User: The target is the Rap1a immunity protein domain-containing protein from an unclassified Colwellia.

Target sequence: MKILIFLALLSTPFFSQAEAGGNELLERCQLAVDIFDGKELKEGSDWKAHSCVAYITGLTTMNSLYSSDEFKKKDNKYFCRPQGVTNSQAVRVVLKHLKNNPKDLHESRTFLAVLALREAFSCKV

Starting minibinder: MSEEDKEKLEIIKKILEVIEEKTKVKLSEEYKKEQSEKALKNLSLKQLKFFLKYAKTPLGDIVISLFIFLLEVPEFIDEPFEPIEKYFKKKEKQ

Co-folded model of the target and the binder:
Amino acid sequence: MKILIFLALLSTPFFSQAEAGGNELLERCQLAVDIFDGKELKEGSDWKAHSCVAYITGLTTMNSLYSSDEFKKKDNKYFCRPQGVTNSQAVRVVLKHLKNNPKDLHESRTFLAVLALREAFSCKV
Amino acid sequence: MSEEDKEKLEIIKKILEVIEEKTKVKLSEEYKKEQSEKALKNLSLKQLKFFLKYAKTPLGDIVISLFIFLLEVPEFIDEPFEPIEKYFKKKEKQ
């Protein structure tokens, strides 16, 4: 983690809230789930839904790459996705966690998304 | 601006155009500017060429998603990039 990002989170709480990923991730992933549920979005909002889906899909892709032969690692680094979990299901899991934990929305989007997915798809000991 | 930076920006512009083509979603100019600045700062010319190459293939949706994710979480860029390249090269042959 870059030192500048860490210092910004510590020194400017209003800027940290404005730049906190959790609130933005919640907004965008709500829009994505609205599309999954067949709802119409406000004009000009579909890129926000796309942003959520792309972010979560990228996270799950990177998590799967850690398990691949190409990375020469034996352990999943963040969470252990069961066979058959789709990317849309992963988005729903993250959205539910954000909605259930408003006290944490000031945290980074990566921390919150990993926490949600790890809690839902834990790696067995 | 260096010649390398000019080449990077041209490739980044093409990647964003492929994203709009594949998703059928028009990205706002503000969002494109933000992503371009992040990509210029955090990705090498070699990495950008990789993303553009695979964005144009049937693996494009996954590659585009990884591109967007890595720009939002730059600490993951420190991971070795060679295994990522090998992974997608292997998937392309399948």

Reply: All structures and binding changes here come from computational prediction of each variant's interface, not from measurement.

User: In the first trial, do the binder substitutions p.Ile62Val, p.Ser65Thr and p.Glu75Tyr leave affinity intact?

Reply: No, predicted affinity drops sharply. In the starting binder, Ile62 in helix 4 rests on target Thr61, and Ser65 on target Ala54 and Thr57, while binder Glu75 has no stable partner. The variant cannot be placed reliably, so no single substitution can be blamed.

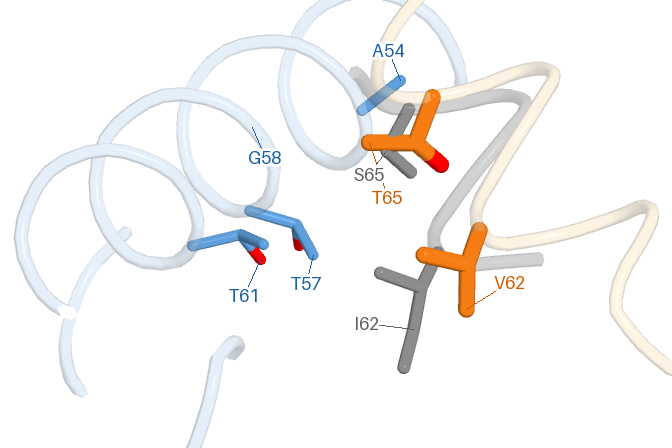
Binder p.Ser65Thr and p.Ile62Val, old side chains gray and new ones orange, with target Ala54, Thr57 and Thr61 in blue. Each close-up shows one of several predicted models, with close polar atoms joined by dashes; the discussion ignores those that don't recur across predictions.

User: Is the variant with p.Thr23Gly and p.Phe88Leu going to bind worse?

Reply: No, it is predicted to bind better and becomes the working design. Binder Thr23 in helix 1 lies against target His50, which glycine only grazes, while binder Val25 now reaches that histidine. Removing the side chain may let the adjoining loop settle. Binder position 88 makes no lasting contact either way, though it could contribute indirectly.

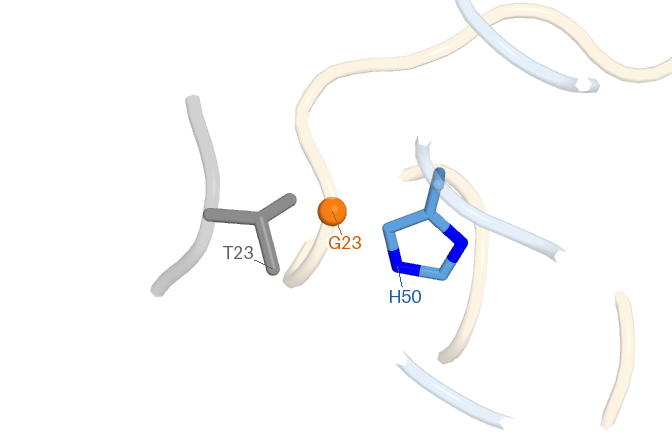
Binder p.Thr23Gly with target His50.

User: Is binding preserved, improved or reduced following p.Gly23Gln and p.Lys90Tyr?

Reply: Greatly reduced, in the prediction. Tyrosine cannot keep the salt bridge from binder Lys90 to target Glu70, and glutamine adds bulk near target His50. Either could matter, but no dependable bound arrangement emerges.

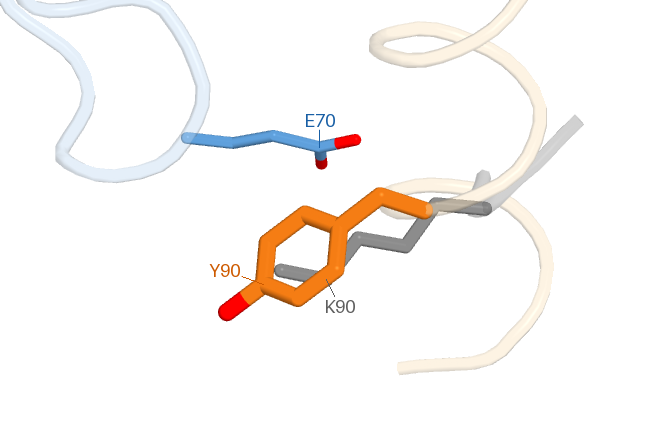
Binder p.Lys90Tyr with target Glu70.

User: Does p.Ser65Asn leave affinity intact?

Reply: No, computed affinity drops. Both side chains sit against target Ala54 and Thr57, so the contacts do not explain the loss.

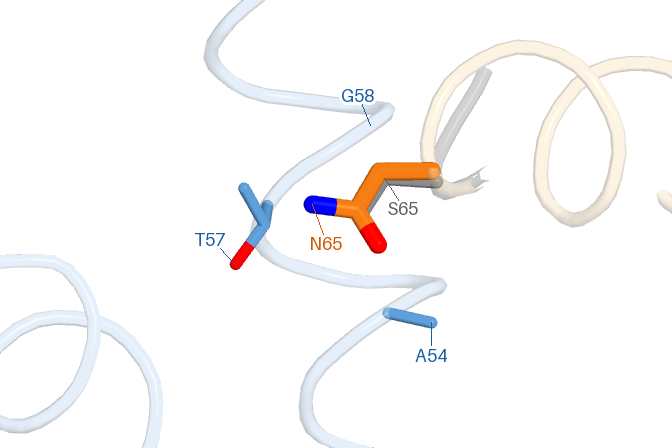
Binder p.Ser65Asn with target Ala54, Thr57 and Gly58.

User: Will p.Lys13Glu, p.Lys14Glu and p.Pro80His together make binding worse?

Reply: No, modelled binding improves, and all three enter the working design. In binder helix 5, Pro80 touches only target Phe71. Histidine keeps that contact, adds target Met62 and Tyr66, and hydrogen-bonds to the tyrosine. A polar ring plausibly suits this aromatic patch, but the helix 1 charge reversals, though without steady target contacts, may share the credit.

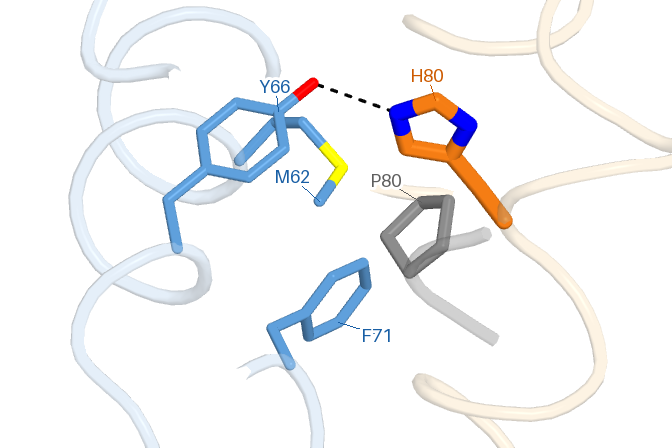
Binder p.Pro80His with target Met62, Tyr66 and Phe71.

User: On this background, is binding preserved, improved or reduced by p.Ser65Asn?

Reply: Improved, the prediction says, and the working design takes it up. Binder Ser65 now touches only target Thr57, and the longer asparagine recovers target Ala54. That may be why a substitution that hurts in the earlier background helps here.

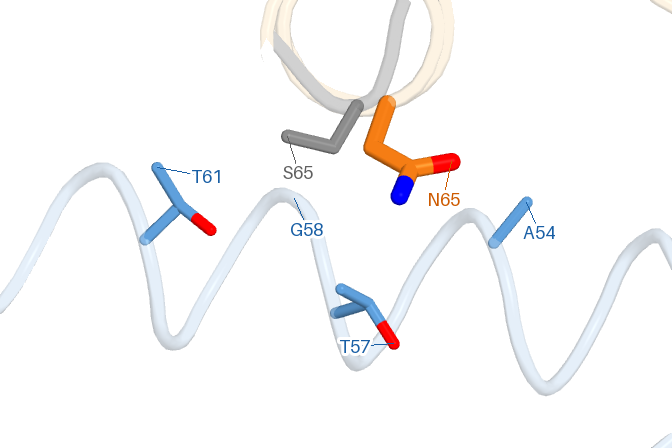
Binder p.Ser65Asn with target Ala54, Thr57, Gly58 and Thr61.

User: Does affinity hold up after p.Tyr31Ala?

Reply: No, it is expected to fall. Binder Tyr31 in helix 2 covers target Trp47 and Ser51, whereas alanine reaches only the tryptophan. Other binder residues move against that ring, apparently without making up for the lost aromatic surface.

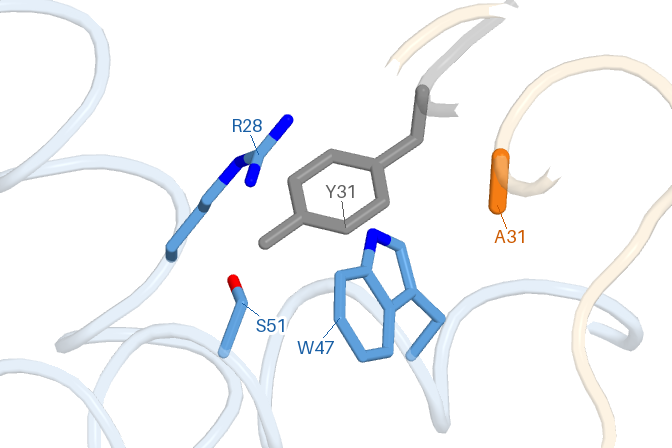
Binder p.Tyr31Ala with target Arg28, Trp47 and Ser51.

User: Is the p.Leu27Glu variant going to bind worse?

Reply: No, about equally by prediction, and the working design stays unchanged. Leu27, in a binder loop, only brushes target Trp47, and glutamate finds no regular partner. Binder Asn65 trades its packing for a hydrogen bond to target Thr61, while binder Glu30 and Glu34 reach target Trp47, so gains may offset losses.

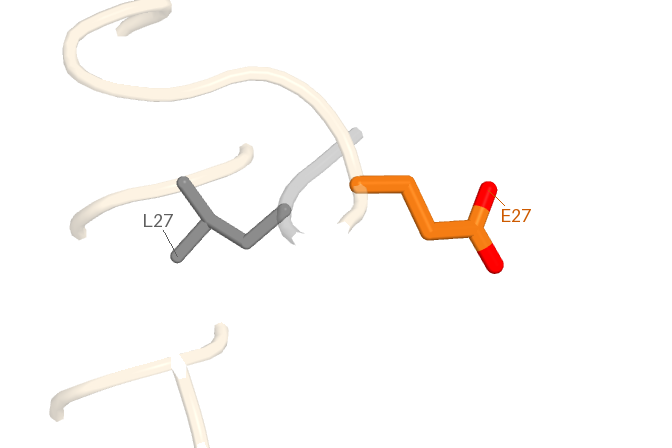
Binder p.Leu27Glu, with the old binder laid onto the new pose and no target residue near enough to draw.

User: Is binding preserved, improved or reduced following p.Asn65Trp and p.Lys90Arg?

Reply: Reduced, as modelled. Tryptophan adds target Thr61 to the contacts of binder position 65, but arginine pairs only with target Glu70, where lysine also pairs with target Asp69. Binder Val25 also loses target Asp46 and Trp47. This trial cannot separate the two substitutions.

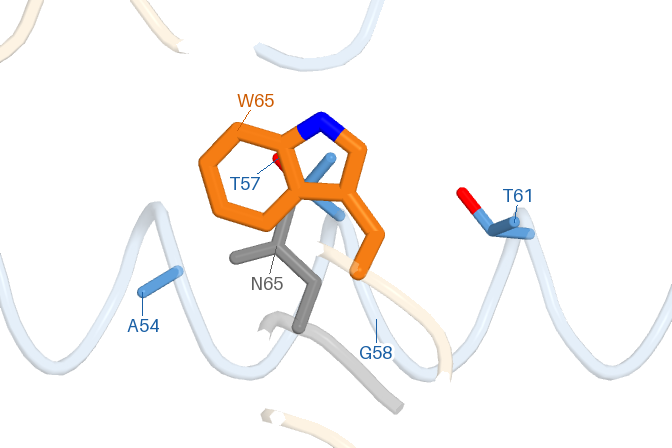
Binder p.Asn65Trp with target Ala54, Thr57 and Thr61.

User: Does p.Lys26Ile leave affinity intact?

Reply: No, predicted affinity falls steeply. Either side chain at this loop position merely skims target Trp47, so direct contacts do not explain it. Binder Asn65 loses target Ala54 and binder Ile68 loses target Tyr55, suggesting an indirect shift.

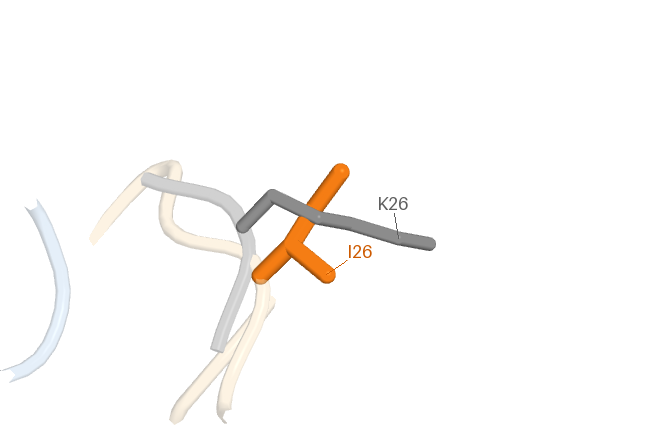
Binder p.Lys26Ile, with no target residue near enough to draw.

User: Will the variant with p.Leu27Ile and p.Phe76Gln bind worse?

Reply: Yes, it is computed to bind worse. Binder Phe76 in helix 5 leans on target Tyr78, while glutamine gives up that aromatic contact and hardly reaches target Tyr66. Binder Ile27 meets target His50, but binder Val25 loses target Asp46, Trp47 and His50. Either site could be responsible.

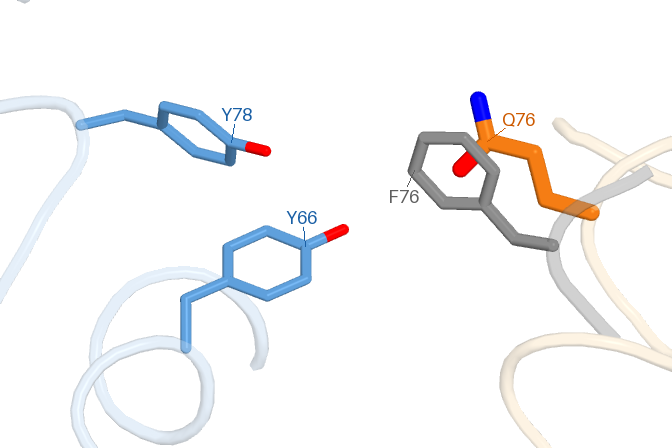
Binder p.Phe76Gln with target Tyr66 and Tyr78.

User: Is binding preserved, improved or reduced with p.Phe69Val and p.Tyr87Asp?

Reply: Predicted binding is much reduced. Binder Phe69 in helix 4 lies over target Tyr55, Gly58, Leu59 and Met62, where the glycine presumably leaves room for a ring. Binder Tyr87 contacts target Leu65 and Glu70. The variant has no trustworthy placement, but valine may underfill the hollow and aspartate may repel target Glu70.

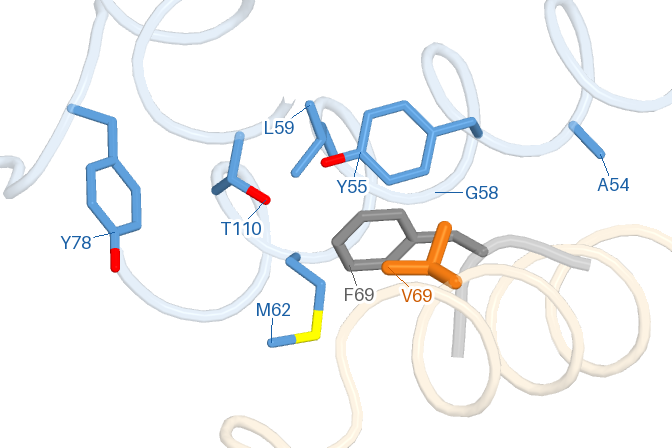
Binder p.Phe69Val with target Tyr55, Gly58, Leu59 and Met62.

User: Do p.Ile84Val and p.Lys86Gly leave affinity intact?

Reply: No, a large drop is predicted. Binder Ile84 rests on target Phe71, and binder Lys86 on target Glu70. The new contacts are too uncertain to read. Valine offers less hydrophobic surface and glycine may loosen helix 5, so both are suspects.

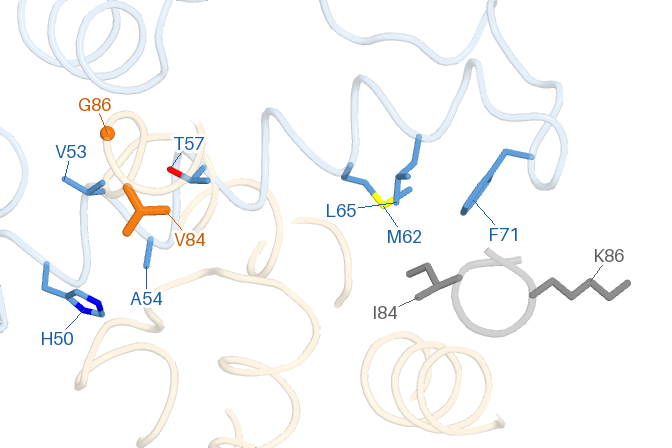
Binder p.Ile84Val and p.Lys86Gly laid onto the earlier design's pose, with target residues including Met62, Leu65 and Phe71.

User: Is the p.Glu34Lys variant going to bind worse?

Reply: Yes, far worse in the prediction. Binder Glu34 in helix 2 sits near target Glu24, so reversing its charge might seem helpful. Yet lysine finds no steady partner, and binder Ile68 loses target Tyr55. These contacts do not account for so large a loss.

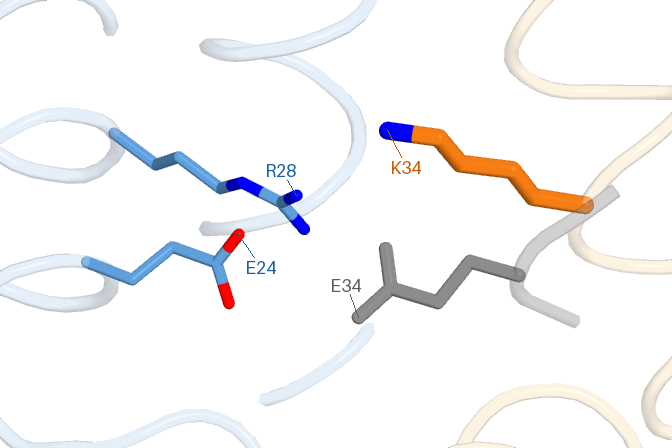
Binder p.Glu34Lys with target Glu24 and Arg28.

User: Is binding preserved, improved or reduced following p.Val25Ile?

Reply: Strongly reduced, as computed. Binder Val25 fits against target Asp46, Trp47 and His50, while isoleucine keeps only the histidine. Several contacts from binder helices 2 and 4 also disappear, suggesting little room for even one more carbon.

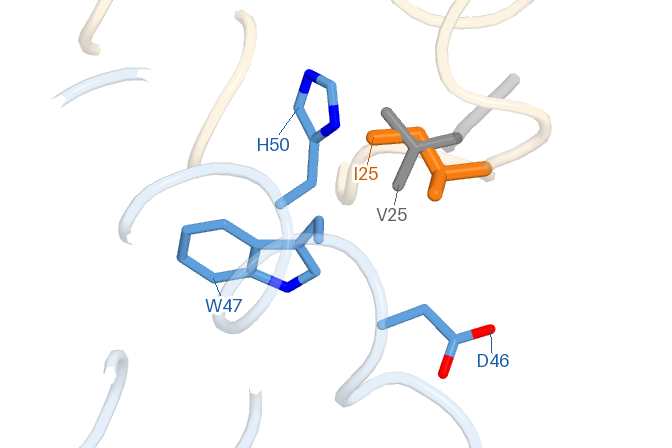
Binder p.Val25Ile with target Asp46, Trp47 and His50.

User: Does affinity hold up after p.Asn65Phe and p.Lys90Tyr?

Reply: No, modelled affinity drops heavily. Phenylalanine retains the contacts with target Ala54 and Thr57. Tyrosine replaces the salt bridges to target Asp69 and Glu70 with a hydrogen bond to the latter and packing against target Glu70 and Phe71. Binder Glu79 also loses its bridge to target Lys73. Lost charge pairing is a plausible cause, though the bulky phenylalanine may contribute.

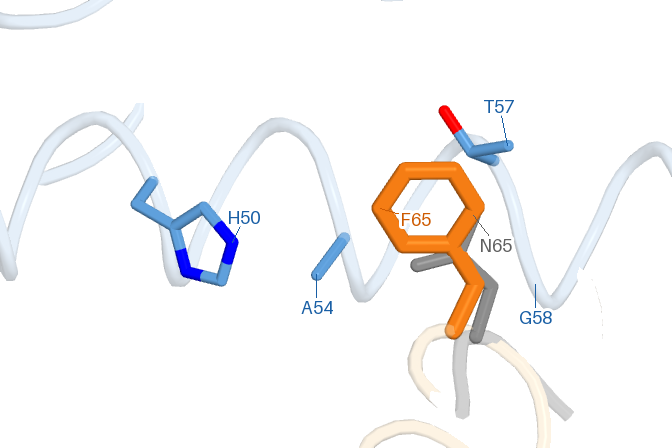
Binder p.Asn65Phe with target His50, Ala54 and Thr57.

User: Will p.Leu27Ile alone make binding worse?

Reply: Yes, it is predicted to be far worse. The side chain's faint contact moves from target Trp47 to His50. As in the paired trial, binder Val25 loses target Asp46 and Trp47, and binder Lys38 nears the like-charged target Arg109. Since glutamate is tolerated here, branching next to the backbone may be what disturbs the loop.

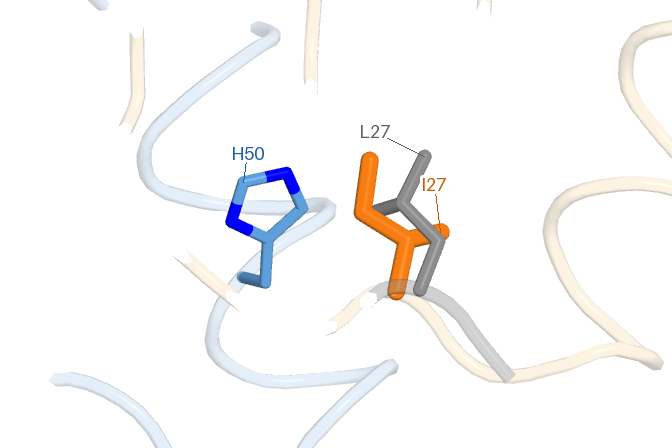
Binder p.Leu27Ile with target His50, the old binder laid onto the new pose.

User: Which design is best overall?

Reply: The working design carrying p.Lys13Glu, p.Lys14Glu, p.Thr23Gly, p.Ser65Asn, p.Pro80His and p.Phe88Leu. It is predicted to bind far better than the start, with a confidently modelled interface.

Final sequence: MSEEDKEKLEIIEEILEVIEEKGKVKLSEEYKKEQSEKALKNLSLKQLKFFLKYAKTPLGDIVINLFIFLLEVPEFIDEHFEPIEKYLKKKEKQ

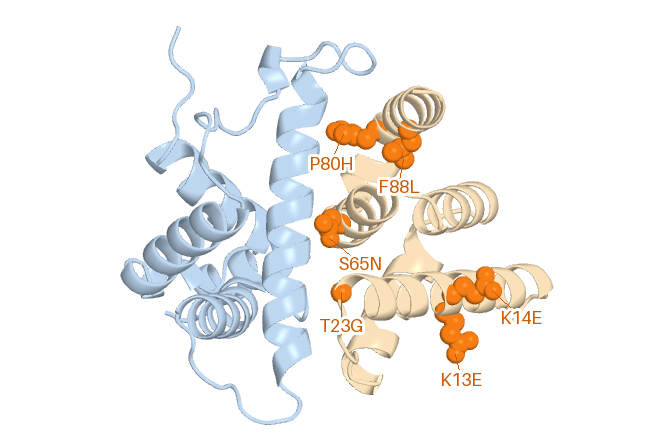
The whole final complex, target pale blue and binder pale orange, with side chains that differ from the start as orange spheres.

User: What does this target want from a binder?

Reply: Around target Trp47 and His50, the predictions favor a compact Val25 and an aromatic Tyr31 on the binder. Centrally, they place hydrophobic binder Leu66, Ile68 and Phe69 along the target helix bearing Tyr55 and Met62, with binder Glu72 pairing with target Arg109. The modest, polar binder Asn65 helps, depending on background.

In binder helix 5, they favor Phe76 against target Tyr78, a hydrogen-bonding His80 at target Tyr66, Ile84 on target Phe71 and Tyr87 on target Leu65. Binder Lys90 supplies positive charge to target Asp69 and Glu70. Support for these choices, and for binder Phe69, comes from contacts and combined substitutions.

The predictions disfavor isoleucine at binder positions 25 to 27 and lysine at 34. Less certainly, they also argue against large rings at binder position 65, shrinking the hydrophobic anchors, or replacing binder Lys90.